Designing a small helical binder for MarR

The surface this binder covers is a patch of short strands and loops, bordered by helices, on the multiple antibiotic resistance protein MarR from Eubacteriales. The binder is a 75-residue miniprotein with two helices. All structures and outcomes here are model predictions, and experiments might show different effects on binding.

The target sequence: MNDFDNSLGYLLNIAAAINKNALFSVLAPYEITPEQFTLLTKIYTSSNGKTQRQLANETYKDEANTTRILKKLELKGYVEKLPGTKDKRNNFVFITEKGMGLIKILKPLVTDYRKSILKNLSEEEIKNMKAILKKLIEN

The starting binder: EEEEEEGEEEEEEQEEEETKAKIKRILARYQARLARLQRRERRRGGHHDEEEESDEEEIRALRASIAFLRRMLAQ

A model of the two together, with the target as the first chain:
């Protein structure tokens, strides 16, 4: 048995890649990437009006990557940025009505597709996995 | 770094007026959305269900965002 193949870091990376690839096919007709969809959804559901730093801390823990994703969303008209009054490098991010419209279309499609890729897991396994992952995500 | 800060200050004066205009547009959109949600909530008669609970969460978030935007304008 190979310790690397059972390592938590390896397993997490592979599972994330599988989940991202599954999202890609659903999102491709709408010209939005899994990362763009994830960040836009986070903004829509709980983080509207947050700074770029706050959004990075709540999602990917990578400010540079978050900035690149937000720039793409802004260019597509899904979000708007407002500069901070005290720290002008911190931008506050707001979803547009175009962005809200996209999320309303995509959320049910992604939900349906995610059910299909999780079909080999019991409801209990999914529940336990979510609880464990939330602990890992929360600092 | 000094050249970037001087350019940022000049851009700040120009961008401050644009920022206030953006804040006002976002504020107006959020206020209109809040009003629509509040009208829907009154028409439903206040019975608690999943749709009303989702609206209540959005209303709370909109109120917080509106308050924040108003503070930004007051500066």
């Amino acid at each position: 048995m190979n310790d690397f193949d059972n390592s938590l870091g390896y397993l997490l990376n592979i599972a994330a890649a599988i989940n991202k690839n599954a999202l890609f096919s659903v999102l491709a007709p709408y010209e939005i990437t899994p990362e763009q969809f994830t960040l836009l959804t986070k903004i829509y559901t709980s983080s509207n009006g947050k700074t770029q730093r706050q959004l990075a801390n709540e999602t990917y823990k990578d400010e540079a990557n978050t900035t690149r994703i937000l720039k793409k969303l802004e260019l597509k008209g899904y979000v708007e940025k407002l500069p901070g009054t005290k720290d002008k490098r911190n931008n506050f991010v707001f979803i547009t009505e175009k962005g809200m419209g996209l999320i309303k279309i995509l959320k049910p499609l992604v939900t349906d597709y995610r059910k299909s890729i999780l079909k080999n897991l019991s409801e209990e396994e999914i529940k336990n996995m979510k609880a464990i992952l939330k602990k890992l995500i929360e600092n | 770094e000094e050249e970037e800060e001087e350019g940022e200050e000049e851009e700040e004066e120009q961008e401050e007026e644009e920022t206030k205009a953006k804040i006002k547009r976002i504020l107006a959109r959020y206020q209109a959305r809040l009003a629509r949600l509040q009208r829907r909530e009154r028409r439903r008669g206040g019975h608690h269900d999943e749709e009303e609970e989702s609206d209540e969460e959005e209303i709370r978030a909109l109120r917080a965002s509106i308050a924040f935007l108003r503070r930004m304008l007051a500066q």

A script chooses the substitutions, and each candidate is built from, and compared with, the best design so far. At the outset that is the starting binder, which the model cannot place on MarR with confidence.

The first candidate makes I23R, Y30N and R36A in the binder's first helix, where the old residues have no reliable contacts to describe. It ranks lower. Its position on the target is also uncertain, so contacts offer no explanation.

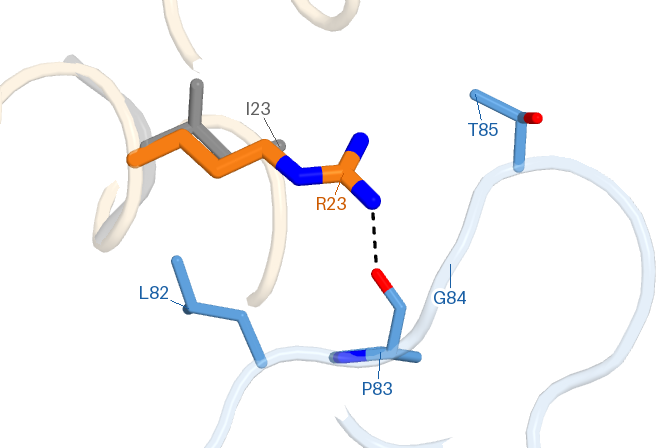
I23R near target Leu82, Pro83, Gly84 and Thr85, with the old side chain in gray, the new one in orange and target residues in blue. The close-ups each come from a single predicted structure, whose polar contacts are dashed; the description keeps to bonds found in a majority of the models.

Next come I26G and Y30F in the first helix and L69W in the second, again at positions with no established partners. The result is a lower rank, and still no dependable placement. Glycine tends to destabilize helices, but its effect cannot be separated from the others.

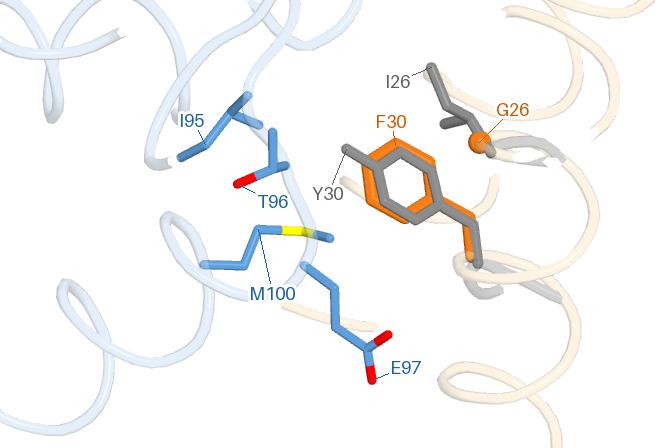
Y30F and I26G near target Ile95, Thr96, Glu97 and Met100, with the old binder laid onto the new pose.

K22N, R29L and Y30M replace two positive charges and an aromatic ring in the first helix, none with a known contact. This candidate ranks below the start. The complex remains too uncertain to say why.

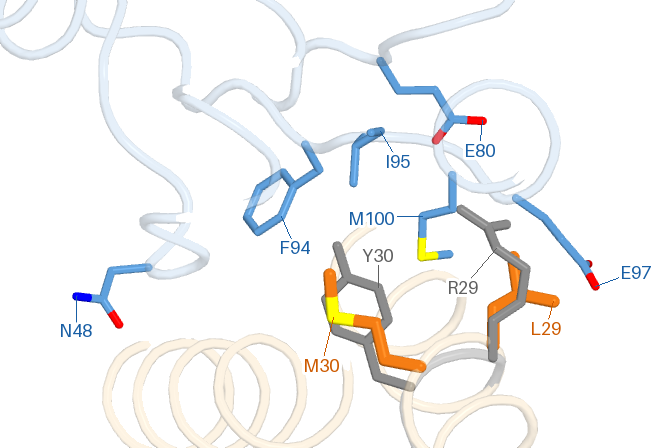
Y30M and R29L, with target residues including Glu80, Phe94, Ile95 and Met100.

Another candidate combines I23Y in the first helix with D55N and S65N in the second, all on the unplaced starting binder. It ranks far higher and becomes the best design so far. There is now a credible complex, in which the binder's Tyr23 lies against target Leu82, Thr85 and Phe94 and hydrogen bonds to the backbone of Pro83. The binder's Asn65 bonds to the backbone of target Ser46, while Asn55 finds no lasting partner. Tyrosine is a plausible anchor, offering a broad ring for nonpolar neighbors and a hydroxyl for exposed backbone, though the gain belongs to all three substitutions together.

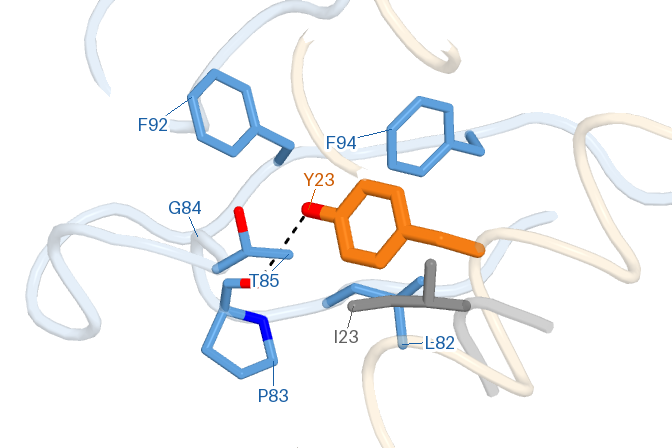
I23Y with the target's Leu82 to Thr85 stretch, Phe92 and Phe94.

Y30M, F68Y and L69M are tried on this new base. The binder's Tyr30 rests on target Ile95 and Met100 and bonds to the Ile95 backbone. Phe68 sits against target Gly49, Phe92 and Phe94, and Leu69 also meets Phe94. The candidate ranks far lower, and the model no longer settles on a placement. Methionine cannot supply tyrosine's hydroxyl, and a hydroxyl added at 68 may fit poorly among nonpolar neighbors, but any of the three could be responsible.

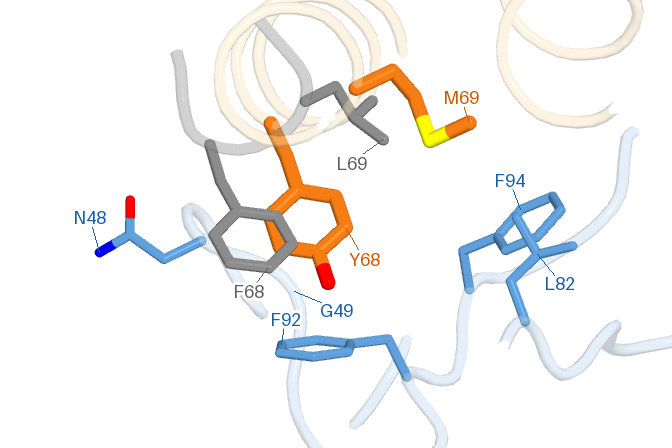
F68Y and L69M with target Asn48, Gly49, Leu82, Phe92 and Phe94.

M72N alters a single residue late in the second helix. Met72 touches target Gly84, Thr85 and Phe92, and its backbone hydrogen bonds to Thr85. The rank drops. Asn72 stays against Thr85 and even adds a hydrogen bond to it, but loses Gly84 and Phe92. Elsewhere, the binder's Tyr23 leaves target Phe94 and Arg33 gains a bond to target Tyr44. The likely lesson is that a long nonpolar side chain reaching Phe92 is worth more here than an extra polar contact.

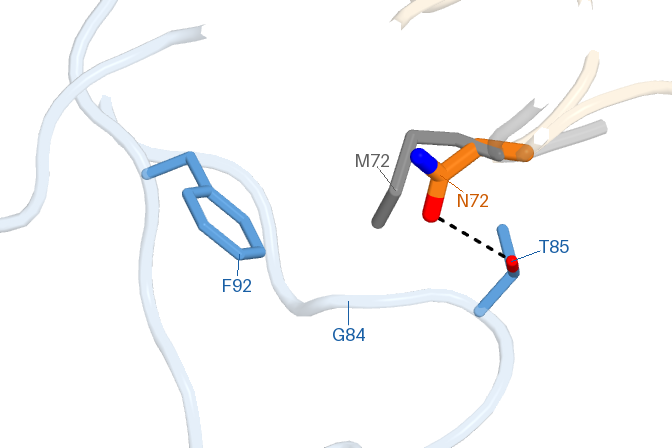
M72N beside target Gly84, Thr85 and Phe92.

The following candidate carries Y30V, A61Q and F68L. The binder's Tyr30 contacts target Ile95 and Met100, Ala61 sits against Thr45, and Phe68 meets Gly49, Phe92 and Phe94. It falls far down the ranking, with no trustworthy complex left. Two aromatic rings have given way to smaller side chains that may not fill the same space, and glutamine may crowd a spot that held only a methyl group.

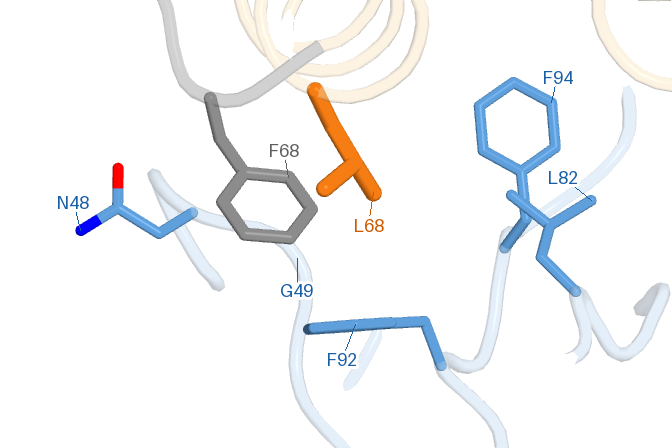
F68L with target Asn48, Gly49, Leu82, Phe92 and Phe94.

E16H replaces a first-helix glutamate that only grazes target Thr85. The ranking is essentially unchanged, so Glu16 stays. His16 does settle against Thr85, but a little more contact at the rim of the interface seems to count for little.

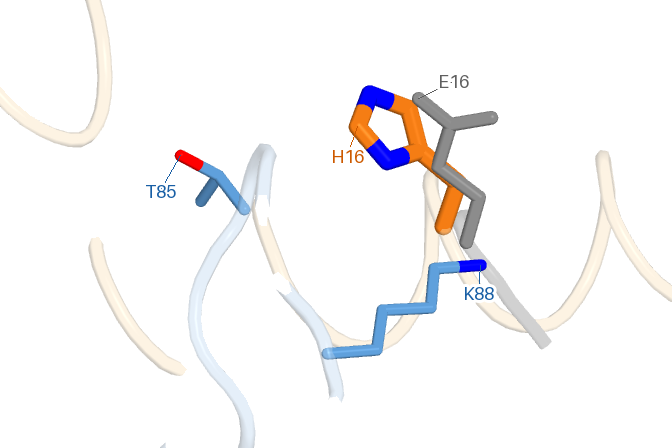
E16H near target Thr85 and Lys88.

Next door, E15D shortens a binder glutamate that brushes target Lys88. This candidate ranks about level and is not kept. Asp15 has no consistent contact with MarR, which suggests that the original touch contributes little in this design.

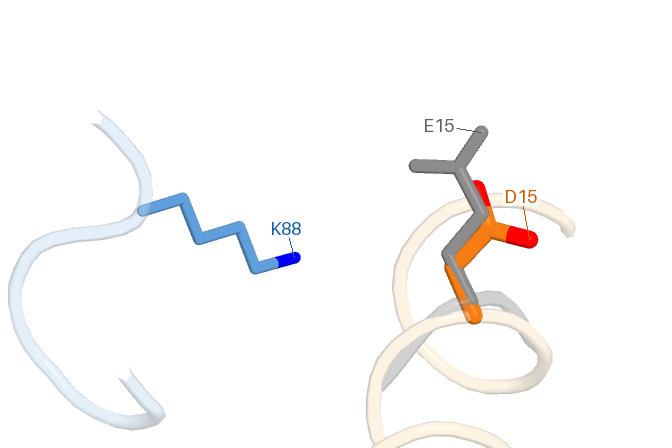
E15D and target Lys88.

Y23M, Y30L and R33V all fall along the first helix. Tyr23 contacts target Leu82, Pro83, Thr85 and Phe94, Tyr30 meets Ile95 and Met100, and Arg33 leans on Met100 close to the like-charged Lys104. The candidate ranks far lower, and its placement becomes uncertain. Losing both tyrosines, with their rings and their bonds to the target backbone, is a plausible cause, although the change at 33 is not tested separately.

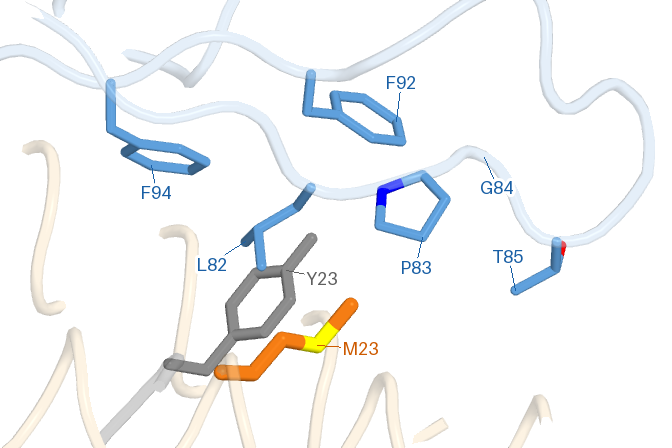
Y23M with the target's Leu82 to Thr85 stretch, Phe92 and Phe94.

In the second helix, E58D, L62K and F68Y come together. Glu58 lies against target Tyr44 and hydrogen bonds to it, Leu62 skims the same residue, and Phe68 sits on Gly49, Phe92 and Phe94. A far lower rank follows, again without a reliable complex. Every candidate so far that replaces Phe68 has fared this way, hinting at a closely fitted site. Each has other substitutions too, however, and here the new charge at 62 is also a suspect.

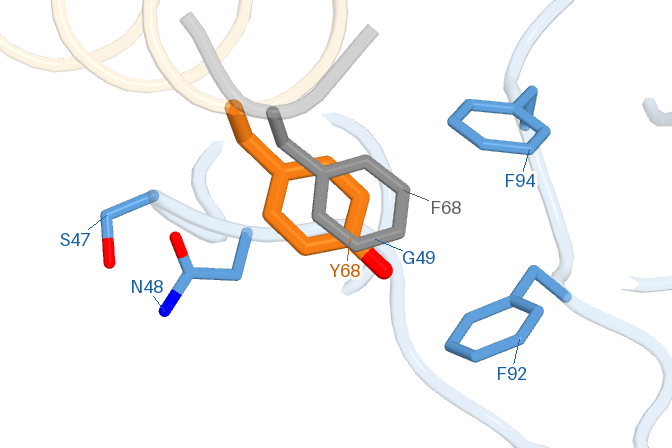
F68Y with target Ser47, Asn48, Gly49, Phe92 and Phe94.

The next set is I26H, R33M and L62T. The binder's Ile26 touches target Glu80, Leu82 and Phe94, Arg33 lies on Met100 near Lys104, and Leu62 has only a glancing contact with Tyr44. The rank holds roughly steady, and the set is left behind. His26 gives up Leu82 but hydrogen bonds to Glu80, Met33 moves onto Tyr44, and Thr62 has no stable partner. The binder also loses salt bridges from Arg29 to target Glu80 and from Arg36 to Glu97, along with Tyr30's bond to Ile95. Gains and losses may cancel, and that Tyr30 bond appears dispensable in this setting.

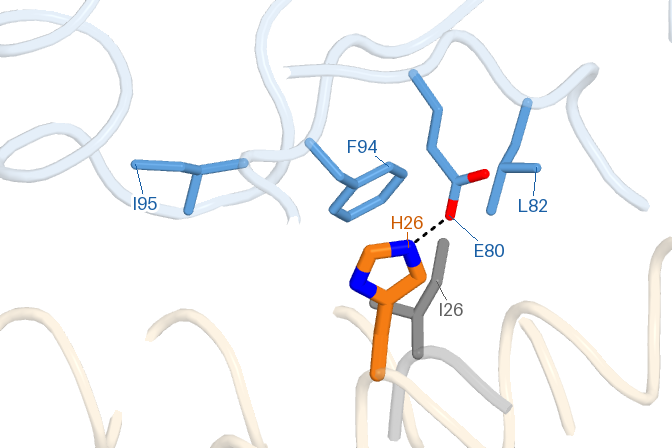
I26H with target Glu80, Leu82, Phe94 and Ile95.

E58D is then tried alone, shortening the binder glutamate that rests on and bonds to target Tyr44. It ranks about the same, and Glu58 remains. Aspartate keeps both interactions, and the binder's Arg33 gains a salt bridge to target Glu97. Either acid evidently serves, so the earlier large drop involving E58D more likely comes from L62K, F68Y or the combination.

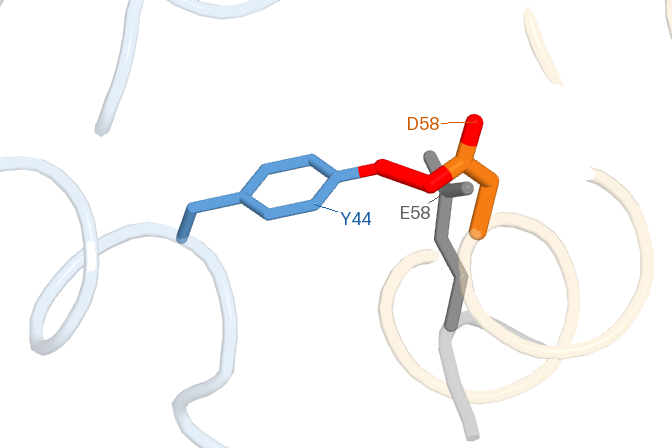
E58D beside target Tyr44.

Another candidate brings I26K, R36L and E58Q. The binder's Ile26 contacts target Glu80, Leu82 and Phe94, Arg36 forms a salt bridge with Glu97, and Glu58 bonds to Tyr44. This one ranks lower. Lys26 pairs with Glu80 and bonds to the Ile95 backbone, but no longer touches Leu82. Leu36 loses the salt bridge, and Gln58 stays on Tyr44 without the hydrogen bond. The binder's Arg29 also comes away from target Ile95, Thr96 and Glu97, while Glu12 gains a backbone bond to Lys88. The new polar contacts apparently do not make up for the losses.

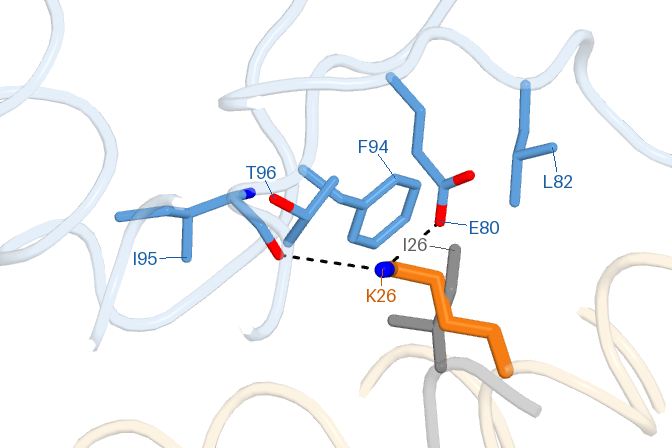
I26K with target Glu80, Leu82, Phe94, Ile95 and Thr96.

E12R reverses the charge of a first-helix residue that scarcely reaches target Lys88. The ranking hardly moves, and the substitution is not kept. Arg12 is just as marginal, probably too far out for its charge to matter.

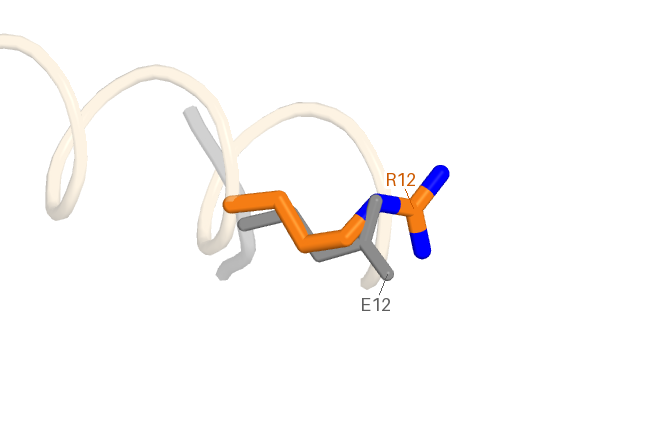
E12R, with no target residue close enough to be drawn.

I26L swaps one nonpolar side chain for its isomer, where the binder's Ile26 meets target Glu80, Leu82 and Phe94. It ranks higher and takes over as the best design so far. Leu26 itself touches only Phe94, so its own contacts do not explain the gain. Elsewhere, the binder's Arg33 pairs with target Glu97, and Asn55 and Glu58 both engage Lys104, while Arg29 leaves Ile95, Thr96 and Glu97. Leucine suits helices better than isoleucine does, and its different branching may let the binder sit more comfortably.

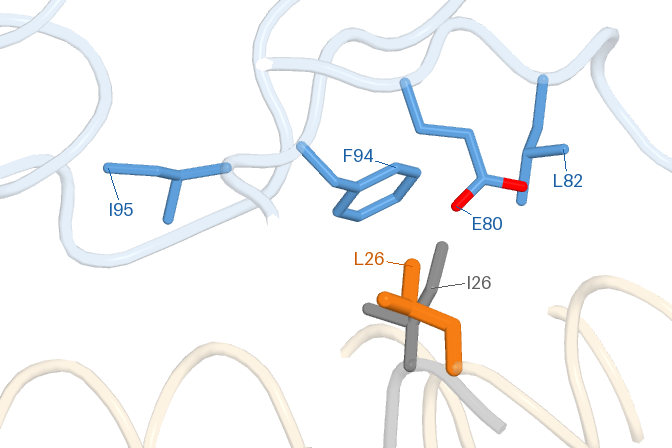
I26L with target Glu80, Leu82, Phe94 and Ile95.

R33H, E58H and A64G are made on the Leu26 design. The binder's Arg33 pairs with target Glu97 and lies on Met100, near the positive Lys104. Glu58 contacts Tyr44 and forms a salt bridge with Lys104, and Ala64 rests on Ser47. The candidate ranks higher, and all three substitutions carry forward. His33 lies against Glu97 and Met100, while His58 spans Tyr44 and Met100, hydrogen bonding to Tyr44 and to the Met100 backbone. Gly64 is barely in reach of Ser47. The binder's Glu51 now pairs with target Lys104 as Asn55 lets go, Leu26 reaches Leu82, and Tyr30 shifts from Met100 to Phe94 as Tyr23 leaves it. Histidine's compact, polar ring may suit this mixed surface, and removing arginine may ease repulsion from Lys104, but no one substitution can be credited.

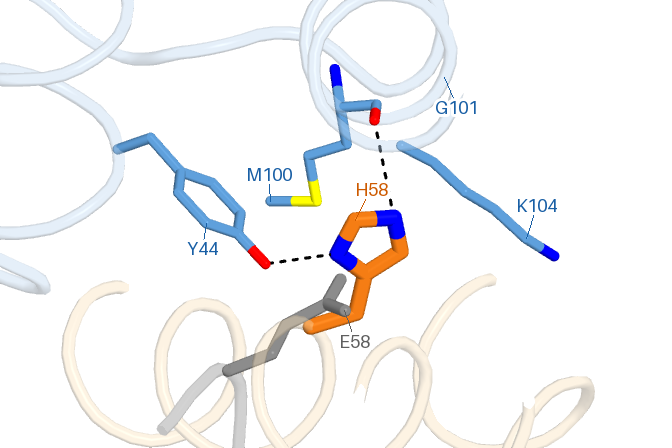
E58H with target Tyr44, Met100, Gly101 and Lys104.

E16V puts a small nonpolar residue where the binder's Glu16 lightly touches target Thr85. The rank stays about where it is, and Glu16 is retained. Val16 makes no persistent contact, which fits the earlier indifference to histidine here.

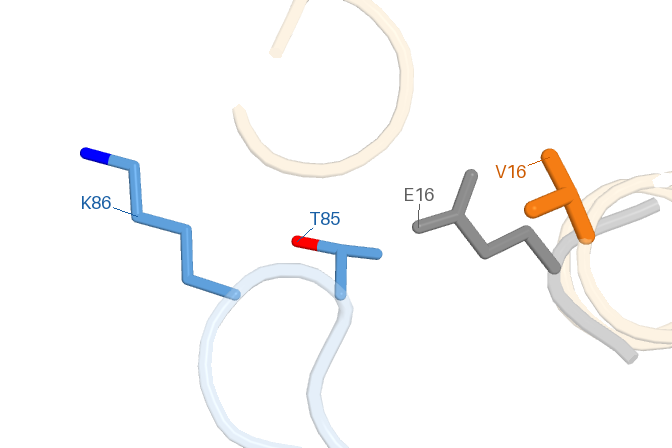
E16V near target Thr85 and Lys86.

The best design overall is therefore the one that adds R33H, E58H and A64G to the earlier I23Y, D55N, S65N and I26L. It ranks far higher than the start, and its predicted interface is confident.

Its sequence: EEEEEEGEEEEEEQEEEETKAKYKRLLARYQAHLARLQRRERRRGGHHDEEEESNEEHIRALRGNIAFLRRMLAQ

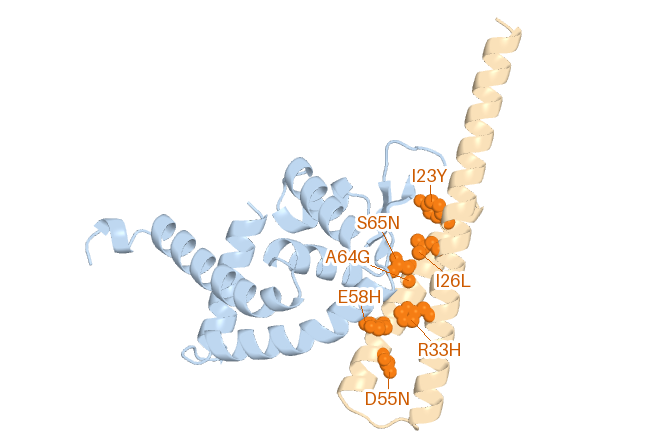
The whole final complex, with the target in pale blue, the binder in pale orange and side chains that differ from the start as orange spheres.

The predictions favor a binder that covers the target's Leu82, Phe92 and Phe94 with aromatic and nonpolar side chains. In the first helix, that means tyrosines at 23 and 30, which can also bond to the target backbone at Pro83 and Ile95, with leucine at 26 between them. In the second, it means phenylalanine at 68, leucine at 69 and a long nonpolar residue such as methionine at 72. The individual preferences for Leu26 and Met72 are the clearest, since they come from single substitutions.

Toward the target's Tyr44 and Met100, the predictions favor side chains that can both pack and hydrogen bond, with histidines at binder positions 33 and 58 in the best combination. Complementary charges line the edge: the binder's Arg29 and Arg36 face target Glu80 and Glu97, and its Glu51 and Glu57 face Lys104 and Lys107. Binder positions 12, 15 and 16 make little difference in the variants tried. What the model disfavors is trading nonpolar reach at 72 for a short polar side chain, along with combinations that replace Tyr23, Tyr30 or Phe68.